The starting design is a 65-residue minibinder that lays two helices against peptidyl-tRNA hydrolase. All structures and binding effects described here, however plausible, are computed predictions rather than measurements.

Target sequence: MLLEGQGGMAVSSYKAKQLIVMRRDLRMRKGKIAAQAGHACVEAVLMALVHEGRCGELCVDAGGRVYLDDPRKRHTALYDWFDAGVAKVCVYVDSEEELLDIANQGRERGFLVSLVRDAGLTEFHGEPTYTCLAFEPLRAEDIDPITGDLPLY

Starting design: GRLSIRGVDLRLSPEEQERLEDFFDRIAANSDSMAAILRVADGFQRYVLSAMNRGERPRFDFDAQ

Predicted structure:
């Protein structure tokens, strides 16, 4: 992700980023946070690849970088995100209600959202628990109205 | 949600999930930084996408001492 300082603005209005919303109130250990975020991020990208019909464009170079080969020159947010380095931003909420509201706001605007529910078998007293979500990669102008006021985690 | 690309299923068993979490705990052990935790998630995302590009189910046997 690039931030533009020329023109006096700190806010980027460019390339795509993948927003993750995490429930900080659950106080998950670091490994669980990483696993939940990773699951959400992967699922949301897969949803976007399927939605755009681009699963066949997925490539891996000799250095292990994943990219889209883009033969039709469709520079969607998903393509721009892969091209620019797959930036991720994690913000937090402190309740299930807030998390679900963010998911609903995204879906109402037509955005793809991976909403993760932990089964609760080893944590959360046996209760299935929504822990986090990830959006498909989106441009800042599309995602900021939903998550832009949420605190960075 | 179950998602598939080239027929690969990403659903983790409870045992696989716990092993993954323990592995990530170990590699993030010396950092409280969210940036470091996100780099772990980023590496995981790349690993999974690479395996799916090859038509393989990602292996989640990272549990080493």
């Amino acid at each position: 992700m690039l931030l533009e300082g020329q023109g006096g603005m700190a806010v980027s209005s460019y390339k795509a980023k993948q927003l993750i919303v995490m429930r900080r109130d659950l106080r998950m250990r670091k490994g669980k946070i990483a696993a939940q975020a990773g699951h959400a991020c992967v699922e949301a990208v897969l949803m976007a690849l399927v939605h755009e019909g681009r699963c066949g464009e997925l490539c891996v170079d000799a250095g292990g970088r994943v990219y889209l080969d883009d033969p039709r020159k469709r520079h969607t947010a998903l393509y721009d995100w892969f091209d620019a380095g797959v930036a991720k931003v994690c913000v937090y909420v402190d309740s299930e209600e807030e998390l679900l509201d963010i998911a609903n706001q995204g879906r109402e605007r037509g955005f793809l959202v991976s909403l993760v529910r932990d089964a609760g078998l080893t944590e959360f007293h046996g209760e299935p628990t929504y822990t986090c979500l990830a959006f498909e990669p989106l441009r800042a102008e599309d995602i900021d109205p939903i998550t832009g006021d949420l605190p960075l985690y | 949600g179950r998602l598939s690309i080239r027929g690969v299923d990403l659903r983790l068993s409870p045992e696989e999930q716990e092993r993954l979490e323990d592995f990530f705990d170990r590699i993030a052990a010396n950092s409280d930084s969210m940036a470091a935790i996100l780099r772990v998630a980023d590496g995981f995302q790349r690993y999974v996408l690479s395996a799916m590009n090859r038509g393989e189910r990602p292996r989640f046997d990272f549990d080493a001492q």

The binder's first helix sets Phe24 against the beginning of a long target helix, while Glu21, Asp22 and Asp25 pair with target Arg29. The following loop holds target Lys30. The second helix runs along target Ala34, Ala37, Gly38 and Val42 and reaches the neighboring strands. Every edit is to the binder, and each variant is made from the best design so far, the parent sequence.

A28Y/N53Y replaces an alanine whose backbone hydrogen-bonds to target Lys30 and an asparagine that bonds to the backbone of target Leu58 and touches Val60. With both edits, engagement with the target will likely be impaired. No reliable pose emerges, so neither tyrosine can be singled out, and the pair is dropped.

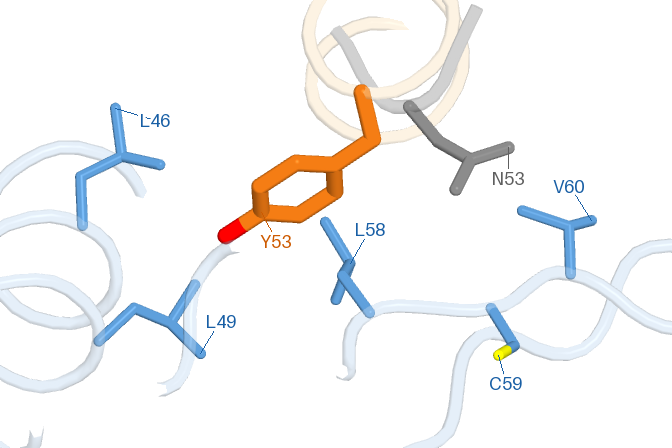
N53Y overlaid on the earlier pose near target Leu58, Cys59 and Val60, with the old side chain gray, the new one orange and target residues blue. Only one of the repeated predictions is pictured each time, with dashes for its possible hydrogen bonds; the text goes by what most predictions agree on, which may be fewer bonds.

F24V removes the ring that covers target Gly31, Ala34 and Ala35. Judged against the parent sequence, this variant's predicted hold is looser, and it is set aside. Its placement is uncertain, but valine is probably too short to cover a surface made of such small residues.

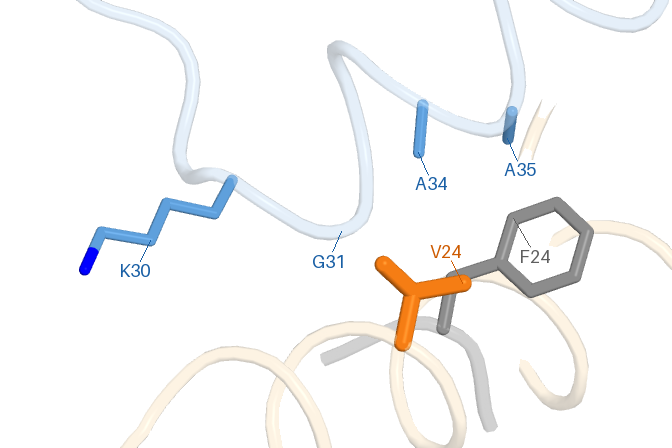
F24V beside target Gly31, Ala34 and Ala35.

I5V shortens a loop residue resting on target Leu46 and Cys55. It does essentially nothing to predicted binding, and the parent sequence stands. Val5 has no lasting contact, while binder Leu10 gains target Val42 and Glu43, which may compensate.

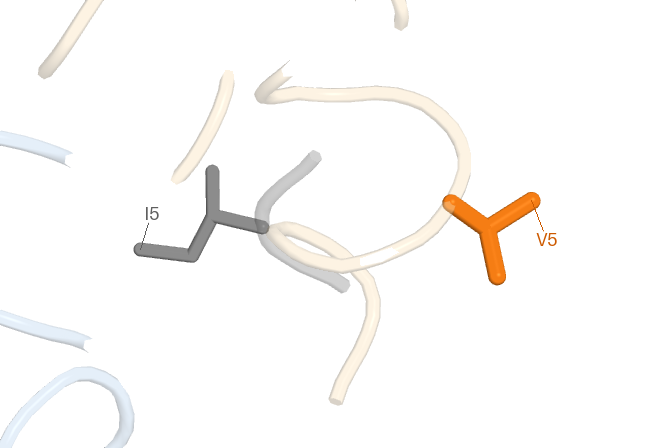
I5V with the old binder overlaid on the new pose and no target residue near enough to draw.

I37W/F44W/V48I enlarges three second-helix residues: Ile37 touches target Lys30, Ile33 and Ala34, Phe44 covers target Gly38 and Val42, and Val48 meets that same valine. If the binder takes on these edits, engagement will likely suffer, so they are not kept. The complex cannot be modelled with confidence; the added bulk may crowd a closely fitted face.

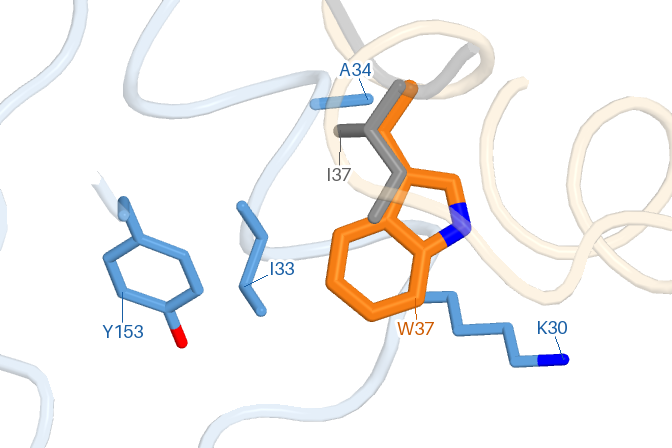
I37W among target Lys30, Ile33, Ala34 and Tyr153.

L10M/F44V alters a loop leucine on target Leu46 and the ring over target Gly38 and Val42. The computed hold is looser than that of the parent sequence, which stays. There is no dependable pose to inspect. Losing the ring could leave a gap, but its effect is not separated from that of the methionine.

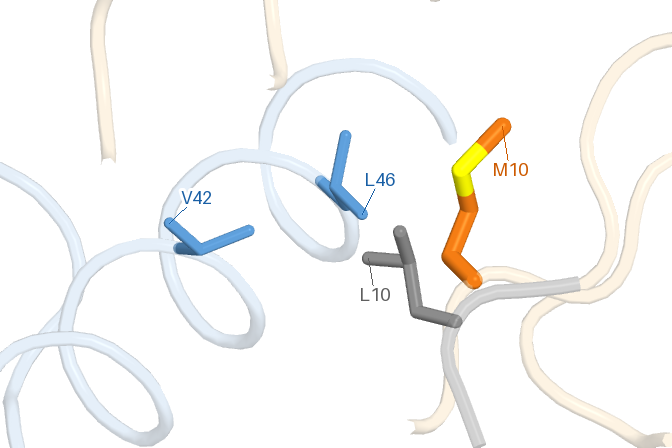
L10M near target Val42 and Leu46.

A41V adds two methyl groups to a second-helix alanine that touches only target Ala37. The edit greatly improves predicted binding, and this variant becomes the parent sequence. Val41 reaches target Ala34, Ala37, Gly38, Cys41 and Lys88, apparently filling a hollow that alanine leaves partly empty.

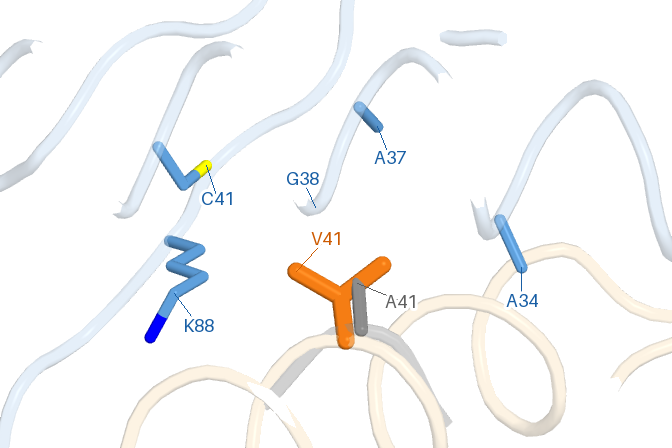
A41V among target Ala34, Ala37, Gly38, Cys41 and Lys88.

F24D puts a carboxylate in place of the ring on target Gly31, Ala34 and Ala35. Engagement will likely be severely impaired, and the edit is rejected. Of those target residues Asp24 keeps only Gly31, and binder Ala28 and Ala29 lose their backbone bonds to target Lys30. A short, charged group seems poorly suited to this nonpolar patch.

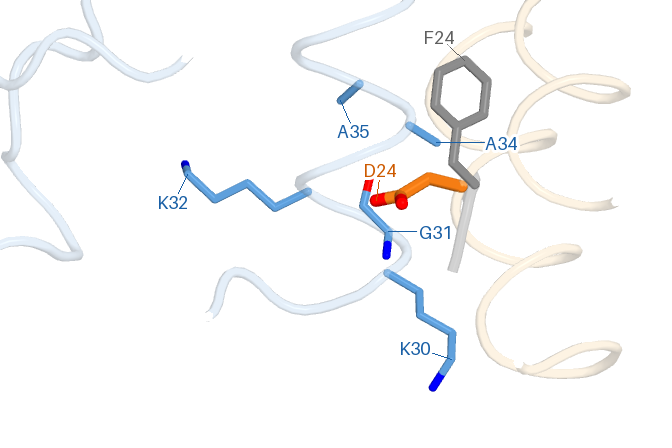
F24D beside target Lys30, Gly31, Ala34 and Ala35.

V41H substitutes a polar ring for the valine lodged among target Ala34, Ala37, Gly38, Cys41 and Lys88. Against the parent sequence, the modelled hold is looser, so valine stays. His41 hydrogen-bonds to the backbone of target Ala34 and Gly38 but loses Cys41. The new bonds may not repay the cost of burying a larger, polar side chain.

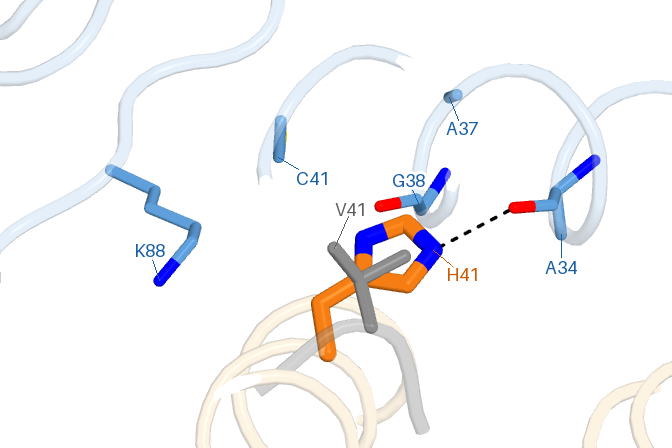
V41H among target Ala34, Ala37, Gly38, Cys41 and Lys88.

F24Y/D25I/L38Y changes the ring on target Gly31, Ala34 and Ala35, an aspartate bonded to that glycine's backbone, and a leucine on target Cys90. The combination sharply reduces predicted binding and is discarded. No trustworthy pose results. Isoleucine cannot make a side-chain hydrogen bond, but this variant alone cannot assign the loss to any one edit.

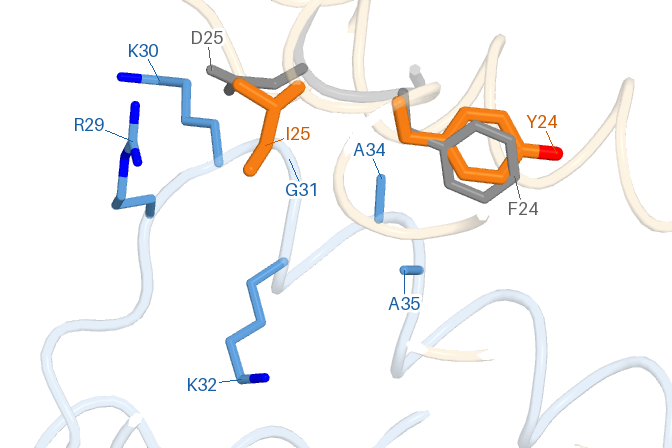
F24Y and D25I near target Arg29, Gly31, Ala34 and Ala35.

F24L/A29M/R46K edits the same ring, a loop alanine whose backbone bonds to target Lys30, and an arginine that grazes target Gly64 and Val66. Engagement is expected to weaken, and the parent sequence is retained. Leu24 keeps the ring's partners and Lys46 bonds to the backbone of target Gly64, but binder positions 28 and 29 lose their bonds to target Lys30, which may outweigh the gain.

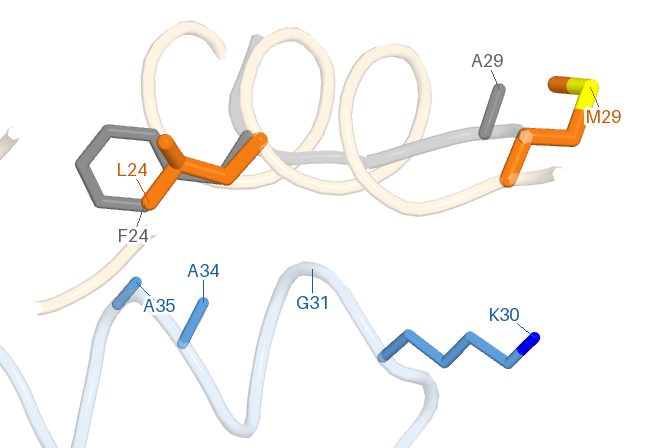
F24L and A29M near target Lys30, Gly31, Ala34 and Ala35.

I5W/E21T/M34W replaces an isoleucine on target Leu46, a glutamate paired with target Lys32 but close to the acidic Asp118 and Glu123, and a methionine on target Cys90 and Tyr153. The predicted hold is looser, and none of the edits is kept. Trp5 shifts to target Cys55, Trp34 keeps the methionine's partners, and Thr21 touches target Lys32 without a salt bridge. Losing that charge pair is one possible cause.

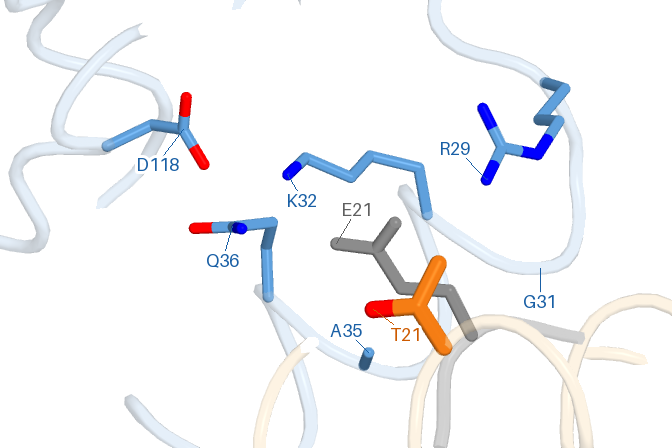
E21T near target Arg29, Lys32 and Asp118.

L38Y, now alone, replaces the second-helix leucine on target Cys90. It greatly reduces computed binding, so leucine remains. Tyr38 adds a hydrogen bond to that cysteine's backbone, but binder Met34 loses contact with the cysteine, and binder Ala28 and Ala29 release target Lys30. The longer ring may shift the binder's seating, and it could account for much of the loss in F24Y/D25I/L38Y.

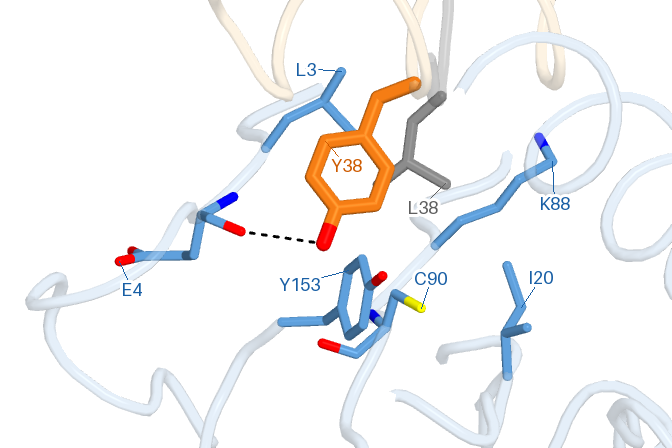
L38Y near target Ile20, Lys88, Cys90 and Tyr153.

M52L/N53A alters the end of the second helix, where Met52 touches target Leu46, Cys55 and Leu58, and Asn53 bonds to the backbone of target Leu58 and meets Val60. With this pair, engagement will likely be enhanced, and both edits enter the parent sequence. Leu52 keeps only target Leu46, while Ala53 lies against target Leu58 and Cys59. Shorter side chains may let the helix settle, though the contacts do not clearly explain the gain.

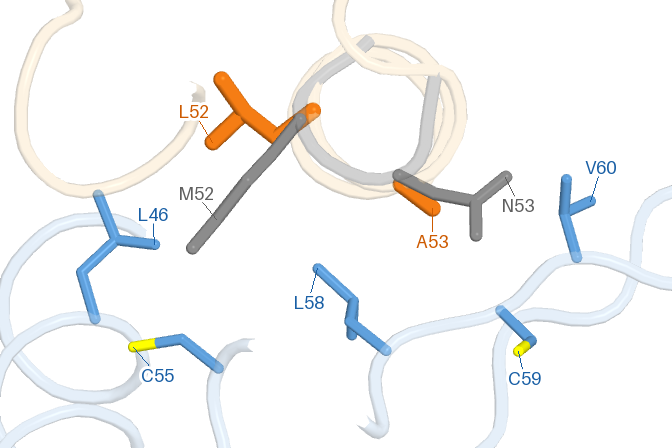
M52L and N53A beside target Leu46, Cys55, Leu58, Cys59 and Val60.

S31Q/M34L changes a loop serine whose backbone bonds to target Lys30 and the methionine on target Cys90 and Tyr153. Judged against the new parent sequence, the modelled hold is looser, and the pair is dropped. Gln31 preserves its bond, but Leu34 loses target Cys90, and binder Ala28 and Ala29 again let go of target Lys30. Either loss could contribute.

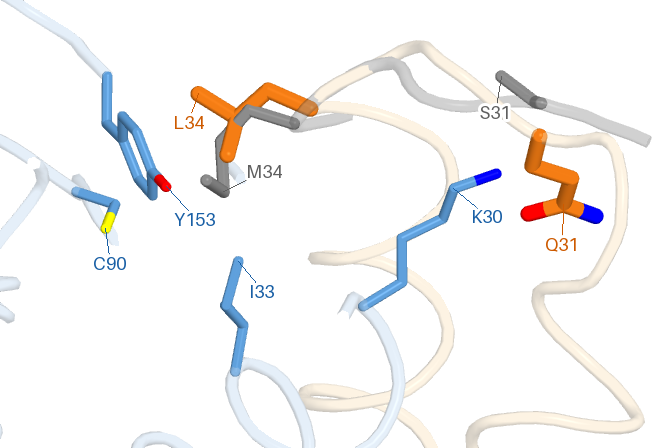
S31Q and M34L near target Lys30, Ile33, Cys90 and Tyr153.

F24Y/A28L/A64Y modifies the ring on target Gly31, Ala34 and Ala35, an alanine against target Lys30, and a tail alanine with no stable contact. The variant improves predicted binding and becomes the parent sequence. Tyr24 and Leu28 keep their predecessors' partners, and Tyr64 still finds none. Elsewhere, binder Gln17 gains a hydrogen bond to target Asp118, and binder Val8 reaches target Leu46 as binder Leu10 and Leu52 leave it. Leu28 may cover the lysine's aliphatic stem more fully, but no edit can be credited alone.

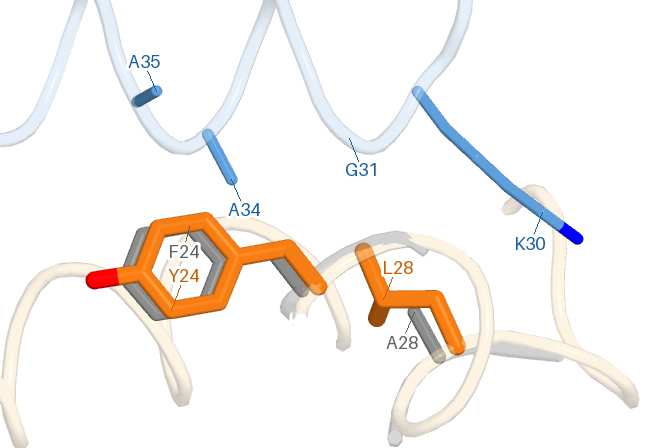
F24Y and A28L beside target Lys30, Gly31, Ala34 and Ala35.

V40I/R46K makes conservative changes to a valine on target Ala34 and the arginine skimming target Gly64 and Val66. Engagement will likely be about preserved, and the parent sequence is unchanged. Both new residues have the same partners as before, suggesting some tolerance at these positions.

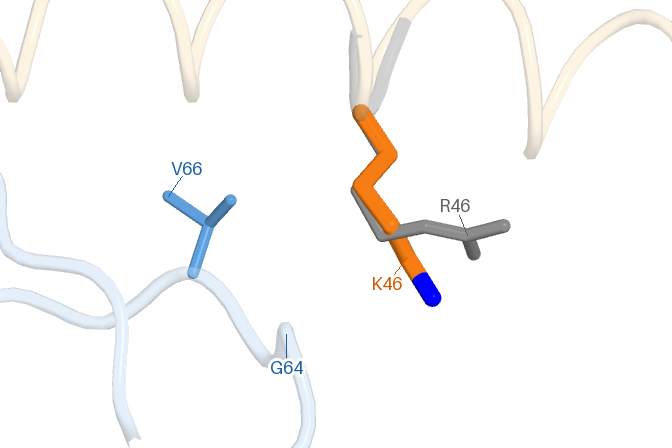
R46K near target Gly64 and Val66.

The best design overall carries F24Y/A28L/A41V/M52L/N53A/A64Y. Its interface is modelled with confidence, and its predicted binding is far better than that of the starting design.

Final design: GRLSIRGVDLRLSPEEQERLEDFYDRILANSDSMAAILRVVDGFQRYVLSALARGERPRFDFDYQ

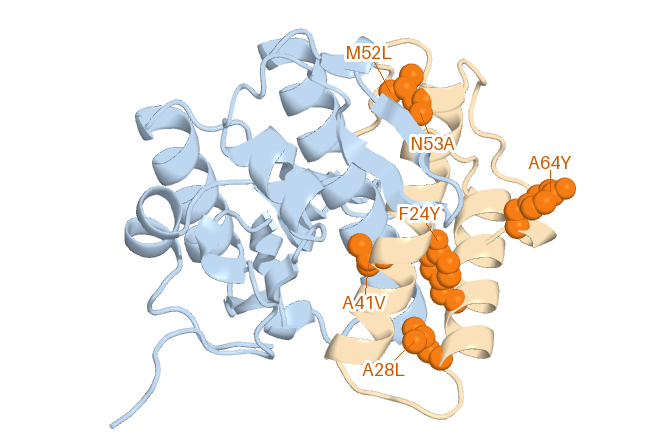
The whole final complex, with the target pale blue, the binder pale orange and side chains that differ from the start shown as orange spheres.

Against this target, the predictions favor a closely fitted nonpolar face along the target helix from Gly31 to Val42. The clearest preference is for a compact, branched valine at binder position 41, over both alanine and histidine. Binder position 24 does best with an aromatic ring, and position 38 with leucine rather than tyrosine. Binder Met34, Ile37 and Phe44 complete the face, with Leu28 and the Leu52 and Ala53 pair at its ends, although the evidence for these comes only from combined edits.

Around that core, the favored designs keep acidic side chains facing target Arg29, Lys30, Lys32 and Lys88, hydrogen bonds from binder Gln45 to target Gln18 and Lys88, and backbone bonds from binder positions 28, 29 and 31 to target Lys30. The predictions argue against a small or acidic residue at binder position 24, against enlarging several second-helix contacts at once, and against placing a bulky polar ring at binder position 38 or 41, even when it adds a hydrogen bond.